# Side-chain replacements in a minibinder against a DUF2726 domain-containing protein

The target, a DUF2726 domain-containing protein from Nostocales, had the sequence: MPLKVKRLVNAYEERMLEFLQTCVDDSYKIHTQVSLSQFCELDNSIDWELKKFFFSSNVDALITDHDYKPCLVVDFQSSYHDSDEAKERDRKKATLLALAEVPLLYSRVKDFGLLYLYSESEEVVCNLFTGKRRENAQALIRKYCEQSFSSDLRVTAC

The starting 64-residue minibinder had the sequence: GYTRLELELIVDMLIEQNGIRSADDLDRVFAEFVRENGFSARDRATLEEIVREAAAQLRAAEQQ

Modelled complex:
């Protein structure tokens, strides 16, 4: 048999996707394993190494509205290690998403069902098995999905 | 190490996953859980405080 089917996601990814489904209302759609090139376009000013990375990279979860407009990427950190190569790949992805003005959150599951949802500036923790503190994850996801892209300059300090 | 919030979430998980309804069941399950998992002395002490509080709540609920 020349081709065989396999599961789209592993068990941890499945649990994370199911959790994310509980965190968004029906205004949004969740898509898994989406190539960057499916929802972003490059211009010619992008560095060659970053451009090469762009065409070979996926996001674990993309949240869109019902018109498929990108709202938020959630990248699953199912196994964490600090190799220089892994850090560089994470930086390139974060750089490209920032250039595309698509917000980025990370998720990680630790022992005992501890689930962390975070950016560089903030983190929430909840329990994946019990659903305790799920509303904190919901609020963070909503905040990042609703992050407006505006030409307005905000003159007050943030 | 774990924060207190994380340890509280862990105790909540133990109670829910094991269907714990009494303080005696909580104490028994917790003793086994701590024996099977390598918590630091600090984290273990915090877990013991949280379990003591949860056990007291379970005892109070049994009186109603």
């Amino acid at each position: 048999m020349p081709l065989k089917v396999k599961r789209l996601v592993n068990a941890y990814e499945e649990r994370m996707l199911e959790f994310l489904q509980t965190c968004v209302d029906d205004s949004y759609k969740i898509h898994t394993q989406v190539s960057l090139s499916q929802f972003c376009e490059l211009d010619n000013s992008i560095d060659w190494e970053l451009k090469k990375f762009f065409f070979s990279s996926n996001v674990d979860a993309l949240i869109t509205d019902h018109d498929y407009k990108p709202c938020l990427v959630v990248d699953f950190q199912s196994s964490y290690h600090d190799s220089d190569e892994a850090k560089e790949r994470d930086r390139k992805k974060a750089t490209l998403l920032a250039l595309a003005e698509v917000p980025l959150l990370y998720s990680r599951v630790k022992d005992f069902g501890l689930l962390y949802l975070y950016s560089e500036s903030e983190e929430v923790v909840c329990n994946l098995f019990t659903g305790k503190r799920r509303e904190n994850a919901q609020a963070l996801i909503r905040k990042y999905c609703e992050q407006s892209f505006s030409s307005d300059l905000r003159v007050t300090a943030c | 190490g774990y924060t207190r919030l994380e340890l509280e979430l862990i105790v909540d998980m133990l109670i829910e996953q094991n269907g714990i309804r009494s303080a005696d069941d909580l104490d028994r399950v917790f003793a086994e859980f701590v024996r099977e998992n390598g918590f630091s002395a600090r984290d273990r002490a915090t877990l013991e405080e949280i379990v003591r509080e949860a056990a007291a709540q379970l005892r109070a609920a049994e009186q109603q």

The site comprised target strand residues, including Leu114, Tyr116 and Val125 to Asn127, loops bearing Phe112 and Thr130, and the helical Arg133. The binder laid its first helix across this surface, while its Phe33, Asn37 and Phe39 gathered around target Phe112. All structures and binding outcomes described here were computed, and none was measured. Each variant was compared with the template, the best design up to that point. Replaced residues always belong to the binder, and residues numbered above 100 to the target.

## 1. Met13Leu

Met13, in the first helix, rested against target Phe112. For binding to the target, Met13Leu was predicted to be neutral, and the template was retained. Leucine kept that contact and added Phe129 and Thr130, while binder Tyr2 reached Phe112. Either hydrophobic side chain apparently sufficed here.

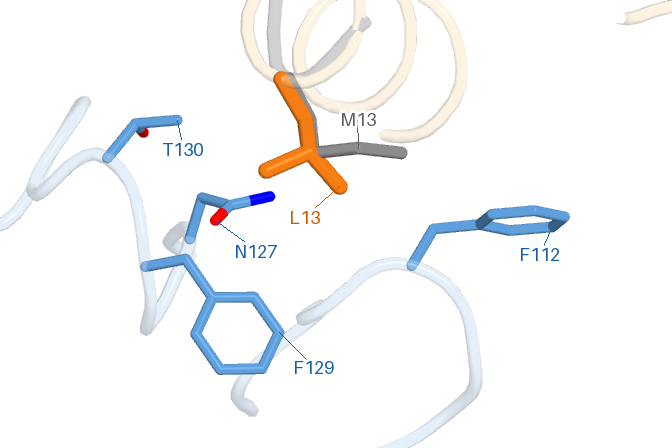
Met13Leu beside target Phe112, Asn127, Phe129 and Thr130, with the old side chain gray, the new one orange and the target's residues blue. In every panel, a dashed line is a polar contact in that particular model; only those that persist from model to model count as bonds in the text.

## 2. Leu9Arg and Gln17Val

Leu9, in the first helix, lay among target Leu114, Val125, Cys126, Asn127, Lys132 and Arg133, whereas Gln17 only grazed Phe129. The variant gave a large loss of predicted affinity. It could not be placed reliably on the target. Arginine probably suited a partly hydrophobic patch bordered by positive charges poorly, although valine may have contributed.

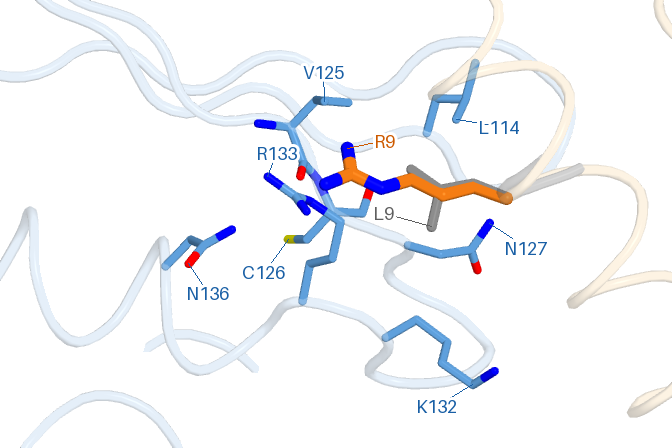
Leu9Arg, laid onto the earlier design's pose, with target Leu114, Val125 to Asn127, Lys132 and Arg133.

## 3. Glu6Ser and Asp12Asn

In the same helix, Glu6 lay against target Leu114 and Tyr116 and hydrogen-bonded to the tyrosine, while Asp12 brushed Thr130 and Lys132. The pair was likely a major setback for binding. No dependable arrangement emerged. Serine may have been too short to reach Tyr116, and both replacements removed negative charge facing a site with several basic residues.

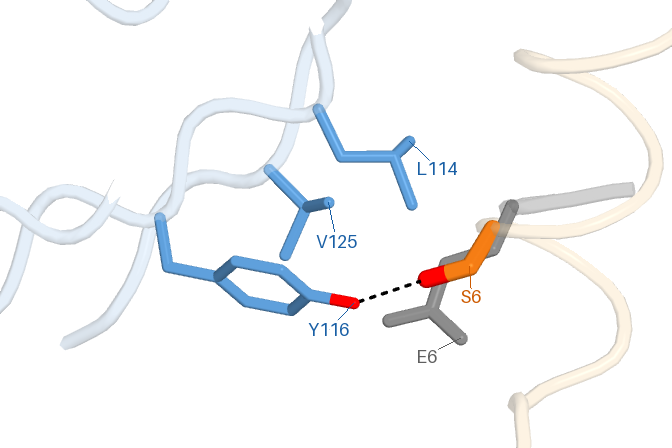
Glu6Ser with target Leu114, Tyr116 and Val125.

## 4. Asp12Ser and Phe39Ala

Asp12 lightly touched target Thr130 and Lys132, and the loop residue Phe39 leaned on Phe112. In this variant, predicted recognition of the target was poorer. Ser12 met Lys132 and binder Met13 gained Thr130, but Ala39 made no steady contact, Asn37 left Phe112, and Leu9 left Asn127. Uncovering Phe112 was a plausible cost, though inseparable from the lost charge.

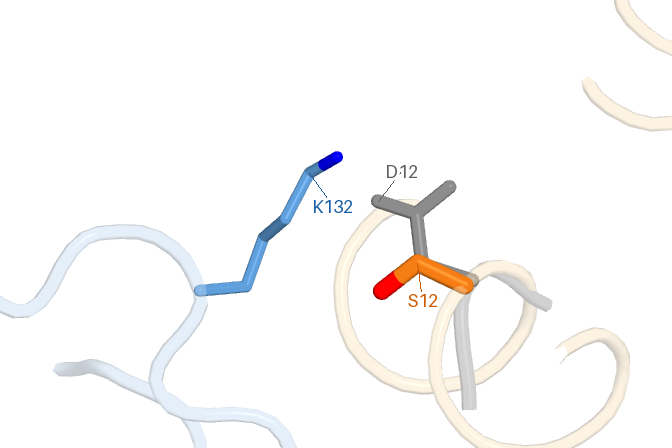
Asp12Ser with target Lys132.

## 5. Leu5Ala and Asp12Asn

Leu5, early in the first helix, contacted target Val125 and Arg133, and Asp12 skirted Thr130 and Lys132. When these replacements were modeled, the complex was greatly destabilized. The binder's position became uncertain. Alanine presumably covered less of Val125, but Asp12Asn had appeared in another heavy loss and could have been responsible.

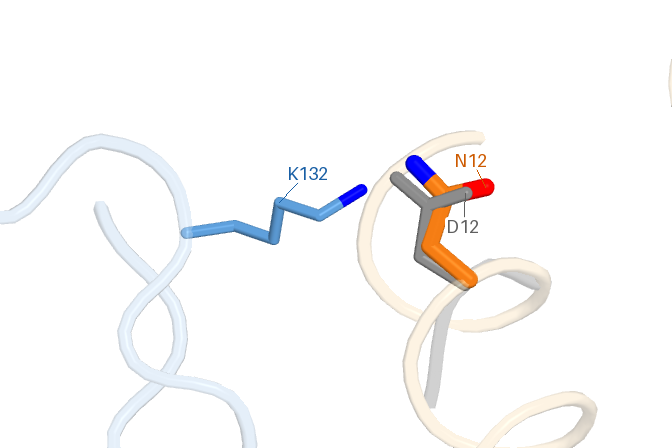
Asp12Asn, laid onto the earlier design's pose, with target Lys132.

## 6. Glu16Leu and Phe39Val

Glu16, late in the first helix, touched target Thr130, and Phe39 touched Phe112. For binding to the target, the combination was predicted to be detrimental. Leu16 stayed against Thr130, whereas Val39, like alanine before it, had no lasting contact. A smaller side chain seemed unable to reach Phe112, although the loss of glutamate may also have mattered.

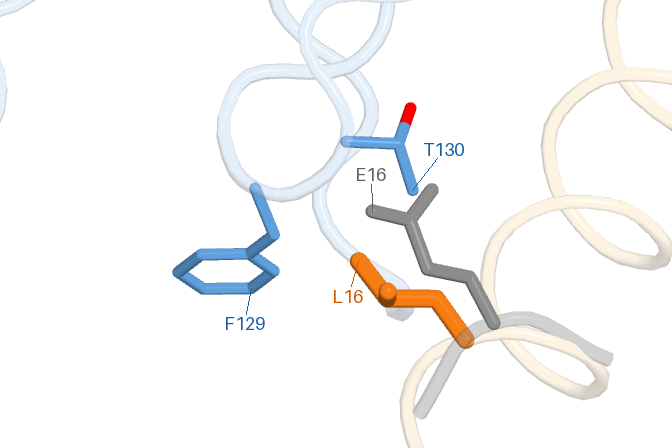
Glu16Leu with target Phe129 and Thr130.

## 7. Leu9Glu and Phe39His

Leu9 occupied the patch around target Leu114 and Val125, and Phe39 adjoined Phe112. Predicted affinity fell steeply in this variant. No trustworthy complex was obtained. Both replacements put polar groups against hydrophobic surface. Since either charge at position 9 had now accompanied a heavy loss, the cost may have lain in burying a charge at all.

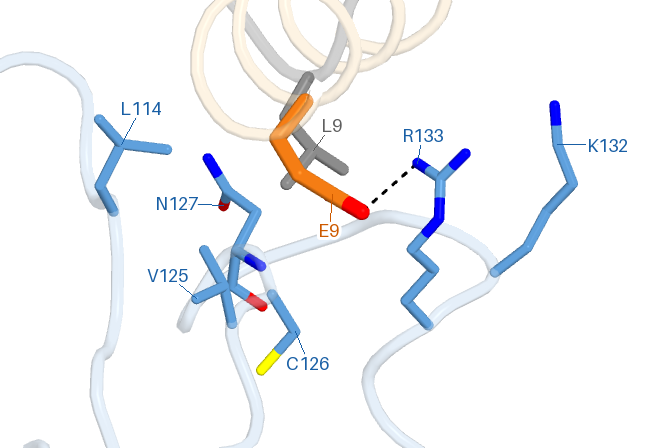
Leu9Glu with target Leu114, Val125 to Asn127, Lys132 and Arg133.

## 8. Leu9Ile

Leu9 spanned target Leu114, Val125 to Asn127, Lys132 and Arg133. Leu9Ile was likely an improvement in binding, and the variant became the template. Isoleucine kept these partners except Lys132. Elsewhere in the binder, Asp12 formed a salt bridge with Arg133, Tyr2 reached Phe112, and Met13 reached Asn127. Branching nearer the backbone perhaps let the helix settle better while preserving hydrophobic bulk.

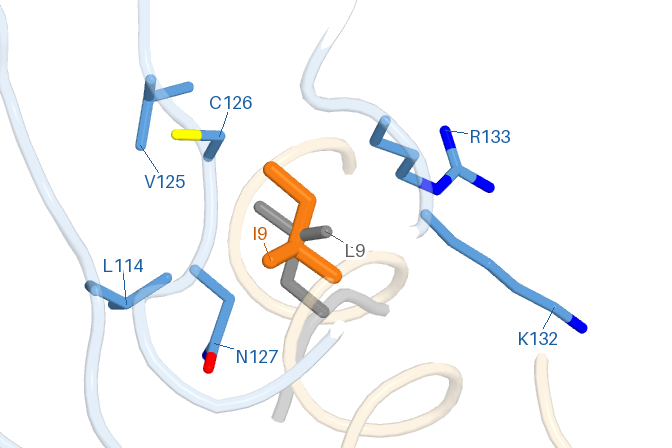
Leu9Ile with target Leu114, Val125 to Asn127, Lys132 and Arg133.

## 9. Glu6Lys and Asp12Ser

Glu6 contacted target Leu114 and hydrogen-bonded to Tyr116, while Asp12 now lay against Lys132 and paired with Arg133. Computed recognition of the target was much poorer in this variant. Its placement could not be resolved. Lysine would have brought positive charge near target Lys110, and serine could not maintain the salt bridge, so both changes plausibly weakened electrostatic attraction.

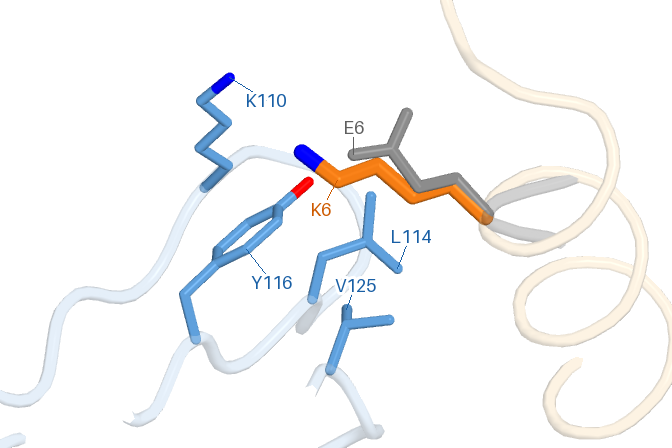
Glu6Lys, laid onto the earlier design's pose, with target Lys110, Leu114, Tyr116 and Val125.

## 10. Glu8Gln and Glu16Tyr

In the template's first helix, Glu8 formed a salt bridge with target Arg133, and Glu16 hydrogen-bonded to Thr130 and the Gly131 backbone. Modeling the pair destabilized the complex. Gln8 had no steady partner, Tyr16 merely rested on Gly131, and binder Gln17 lost a hydrogen bond to the Phe129 backbone. New polar links, from binder Tyr2 to Asp111 and Glu6 to Lys110, apparently did not compensate.

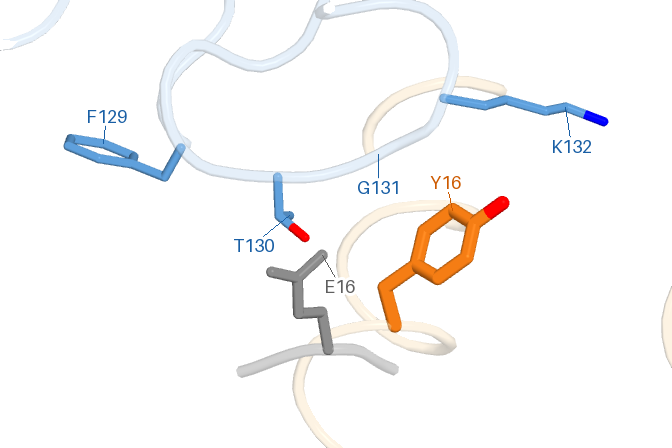
Glu16Tyr with target Phe129, Thr130, Gly131 and Lys132.

## 11. Ile9Ala

Ile9 contacted target Leu114, Val125 to Asn127, and Arg133. For binding to the target, Ile9Ala was computed to be detrimental. Alanine touched Cys126 and made a backbone hydrogen bond to Asn127, and binder Met13 gained Phe129, but position 9 no longer reached Leu114, Val125 or Arg133. This single replacement suggested that the patch needed filling by a larger hydrophobic group.

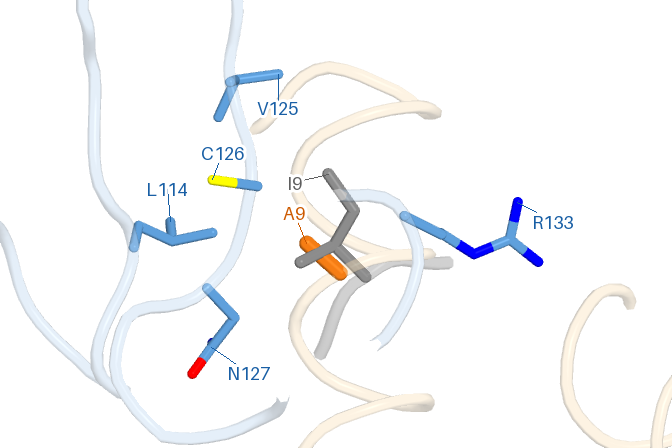
Ile9Ala with target Leu114, Val125 to Asn127 and Arg133.

## 12. Glu6Leu and Asn37Phe

Glu6 lay along target Leu114 and hydrogen-bonded to Tyr116, and the loop residue Asn37 bordered Phe112. The result was a large drop in predicted affinity. The model offered no credible binding position. Leucine could not preserve the hydrogen bond, and phenylalanine may have crowded Phe112 or disturbed the binder's loop.

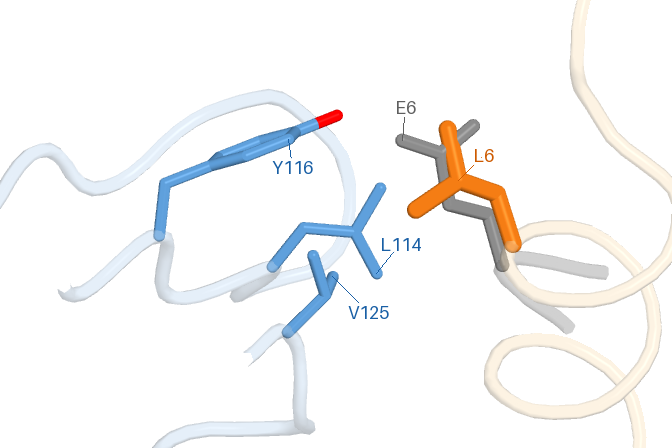
Glu6Leu with target Leu114, Tyr116 and Val125.

## 13. Asp12Trp and Gln17Ile

Asp12 touched target Lys132 and paired with Arg133, while Gln17 hydrogen-bonded to the Phe129 backbone. Together the replacements were likely a severe setback for binding. The binder was not docked with any certainty. Tryptophan exchanged a complementary charge for a bulky ring, and isoleucine removed a hydrogen-bonding group, but their effects could not be separated.

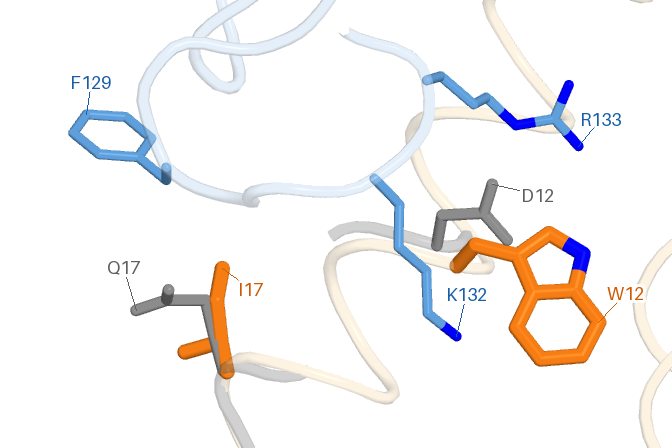
Gln17Ile and Asp12Trp, laid onto the earlier design's pose, with target Phe129, Lys132 and Arg133.

## 14. Gln17Met and Asp27Tyr

Gln17 hydrogen-bonded to the backbone of target Phe129, whereas Asp27, in the second helix, had no steady target contact. Predicted recognition was better in this variant, and both replacements entered the template. Met17 gave up the hydrogen bond and settled against Thr130, which binder Met13 also reached as Glu16 eased away from it. Binder Glu6 gained a salt bridge with Lys110. Flexible methionine may have fitted the target loop well, but an indirect contribution from Tyr27, which stayed off the interface, was not excluded.

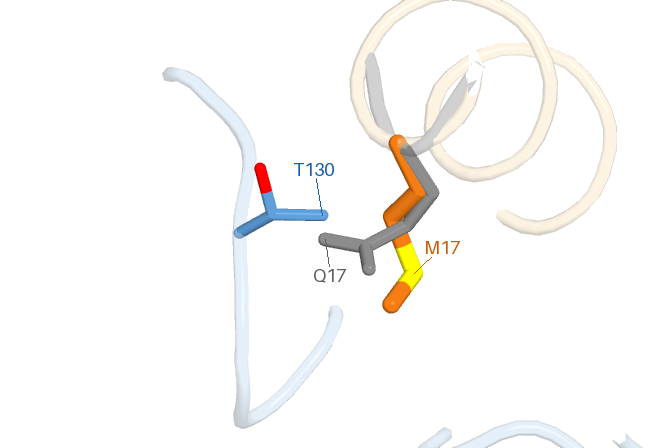
Gln17Met with target Thr130, the old binder laid onto the new pose.

## 15. Ile9Ala and Glu36Arg

Ile9 filled the patch between target Leu114 and Arg133, while Glu36, in the second helix, had no regular target partner. When this pair was modeled, the complex was strongly destabilized. Ala9 only skimmed Leu114, Asn127 and Arg133, and Arg36 found no partner. Binder Met13 and Met17 lost Thr130, although Glu16 regained it and Asp12 met Lys132. The missing bulk probably hurt again, but the contacts did not explain why the loss was larger.

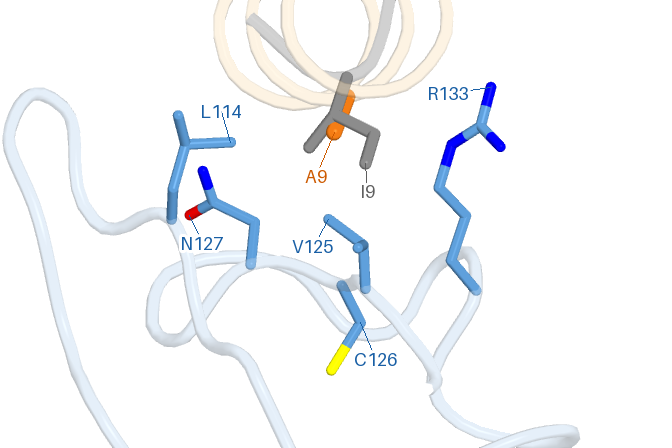
Ile9Ala with target Leu114, Val125 to Asn127 and Arg133.

## 16. Asp12Glu and Ile20Val

In this template, Asp12 only just reached target Arg133, and the loop residue Ile20 lay off the interface. For binding to the target, the pair was predicted to be beneficial, and both were carried forward. Glu12 formed a salt bridge with Arg133, while Val20 remained out of contact. The extra methylene of glutamate plausibly brought its charge within range, though neither replacement was tested alone.

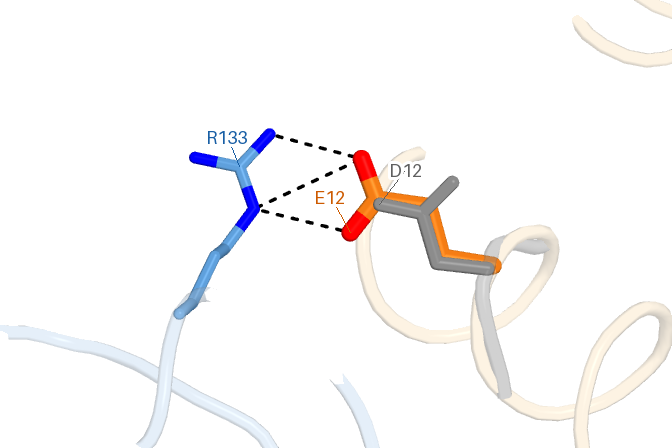
Asp12Glu with target Arg133.

## 17. Glu8Phe and Ile10Asp

Glu8 now made only glancing contact with target Arg133, and Ile10, also in the first helix, lay against Phe112 and Leu114. This variant showed a large loss of predicted affinity. No reliable binding mode remained. Placing aspartate against hydrophobic side chains was the more obvious liability, although phenylalanine also removed a charge near Arg133.

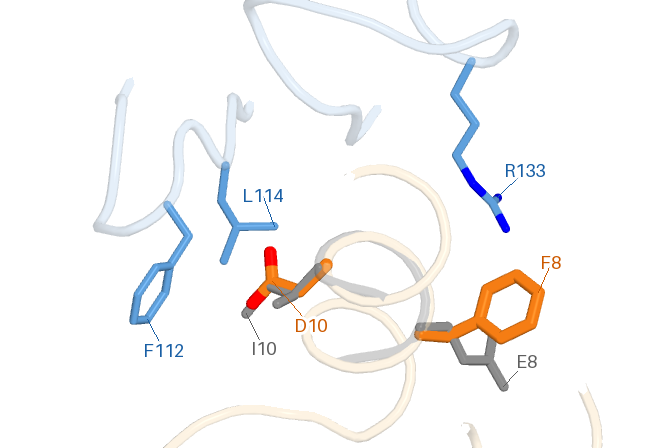
Ile10Asp and Glu8Phe, laid onto the earlier design's pose, with target Phe112, Leu114 and Arg133.

## 18. Glu16Leu

Glu16 hydrogen-bonded to target Thr130. Glu16Leu was likely a setback for binding. Leucine touched Thr130 without that bond, and binder Glu12 lost its salt bridge with Arg133. In keeping with the earlier leucine and tyrosine variants, glutamate seemed to supply a polar anchor that simple contact could not replace.

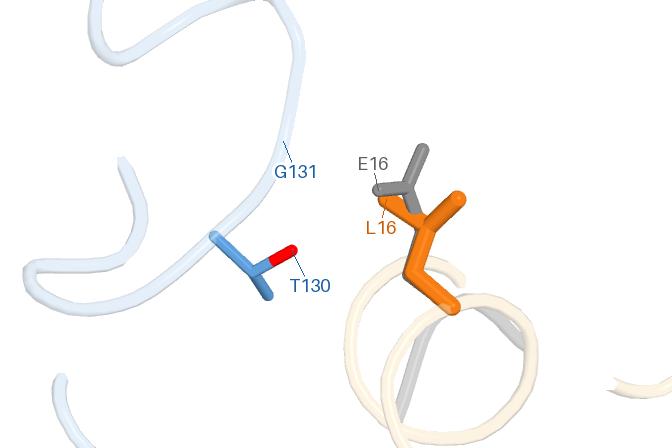
Glu16Leu with target Thr130 and Gly131.

## 19. Glu6Phe and Asn37Val

Glu6 paired with target Lys110, lay against Leu114 and hydrogen-bonded to Tyr116, while Asn37 touched Phe112. In this variant, modeled recognition of the target was far poorer. The binder had no well-defined position. Phenylalanine could reproduce neither polar interaction, which probably mattered, although valine in the loop may have shared the blame.

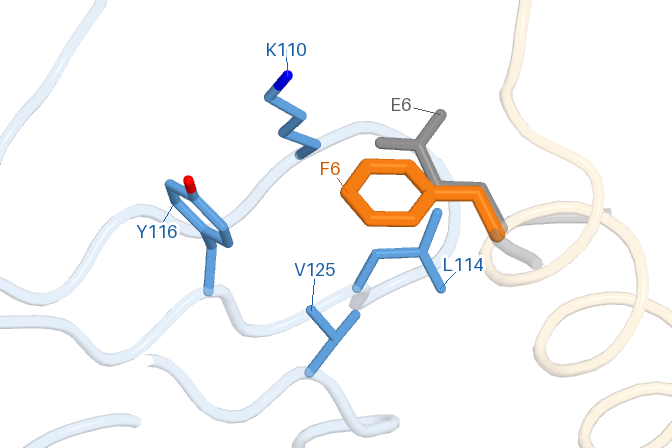
Glu6Phe with target Lys110, Leu114, Tyr116 and Val125.

## What the predictions favored at this site

Variant 16 was the best design overall, with a confidently modeled interface and far better predicted binding than the start. It combined Leu9Ile, Asp12Glu, Gln17Met, Ile20Val and Asp27Tyr.

Its sequence was: GYTRLELEIIVEMLIEMNGVRSADDLYRVFAEFVRENGFSARDRATLEEIVREAAAQLRAAEQQ

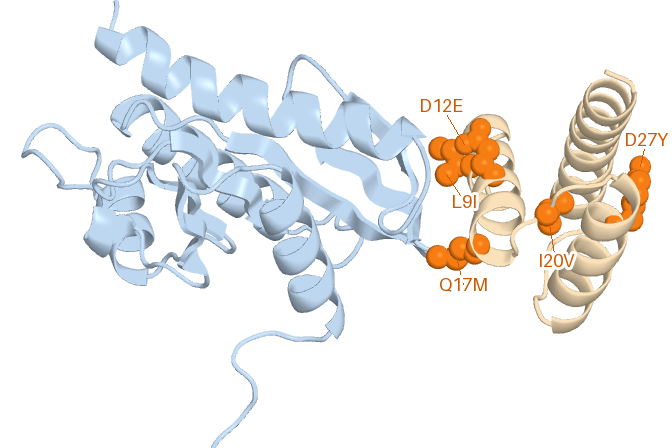
The whole final complex, with the target pale blue, the binder pale orange and the side chains that differ from the start as orange spheres.

The predictions favored a hydrophobic center on the binder's first helix. Position 9 gave the clearest evidence, with isoleucine preferred to both leucine and alanine against target Leu114 and Val125 to Asn127. Around it, binder Leu5 covered Val125, Ile10 covered Phe112 and Leu114, and Met17 lay against Phe129 and Thr130. Position 13 accepted methionine or leucine. Binder Tyr2, Phe33, Asn37 and Phe39 also surrounded target Phe112, though Tyr2 and Phe33 were never varied.

At the margins, the predictions favored glutamates: binder Glu6 for target Lys110 and Tyr116, Glu12 for Arg133, and Glu16 for Thr130. Only Glu16 was replaced in isolation, but every variant lacking Glu6 fared far worse, as did most of those with an uncharged residue at position 12.

The changes to avoid, on these predictions, were alanine at position 9 and leucine at position 16. With less certainty, because the evidence came from paired replacements, they also included charge at positions 9 or 10, loss of the acids at positions 6, 8 or 12, smaller side chains at positions 5 or 39, and hydrophobic replacements of Asn37.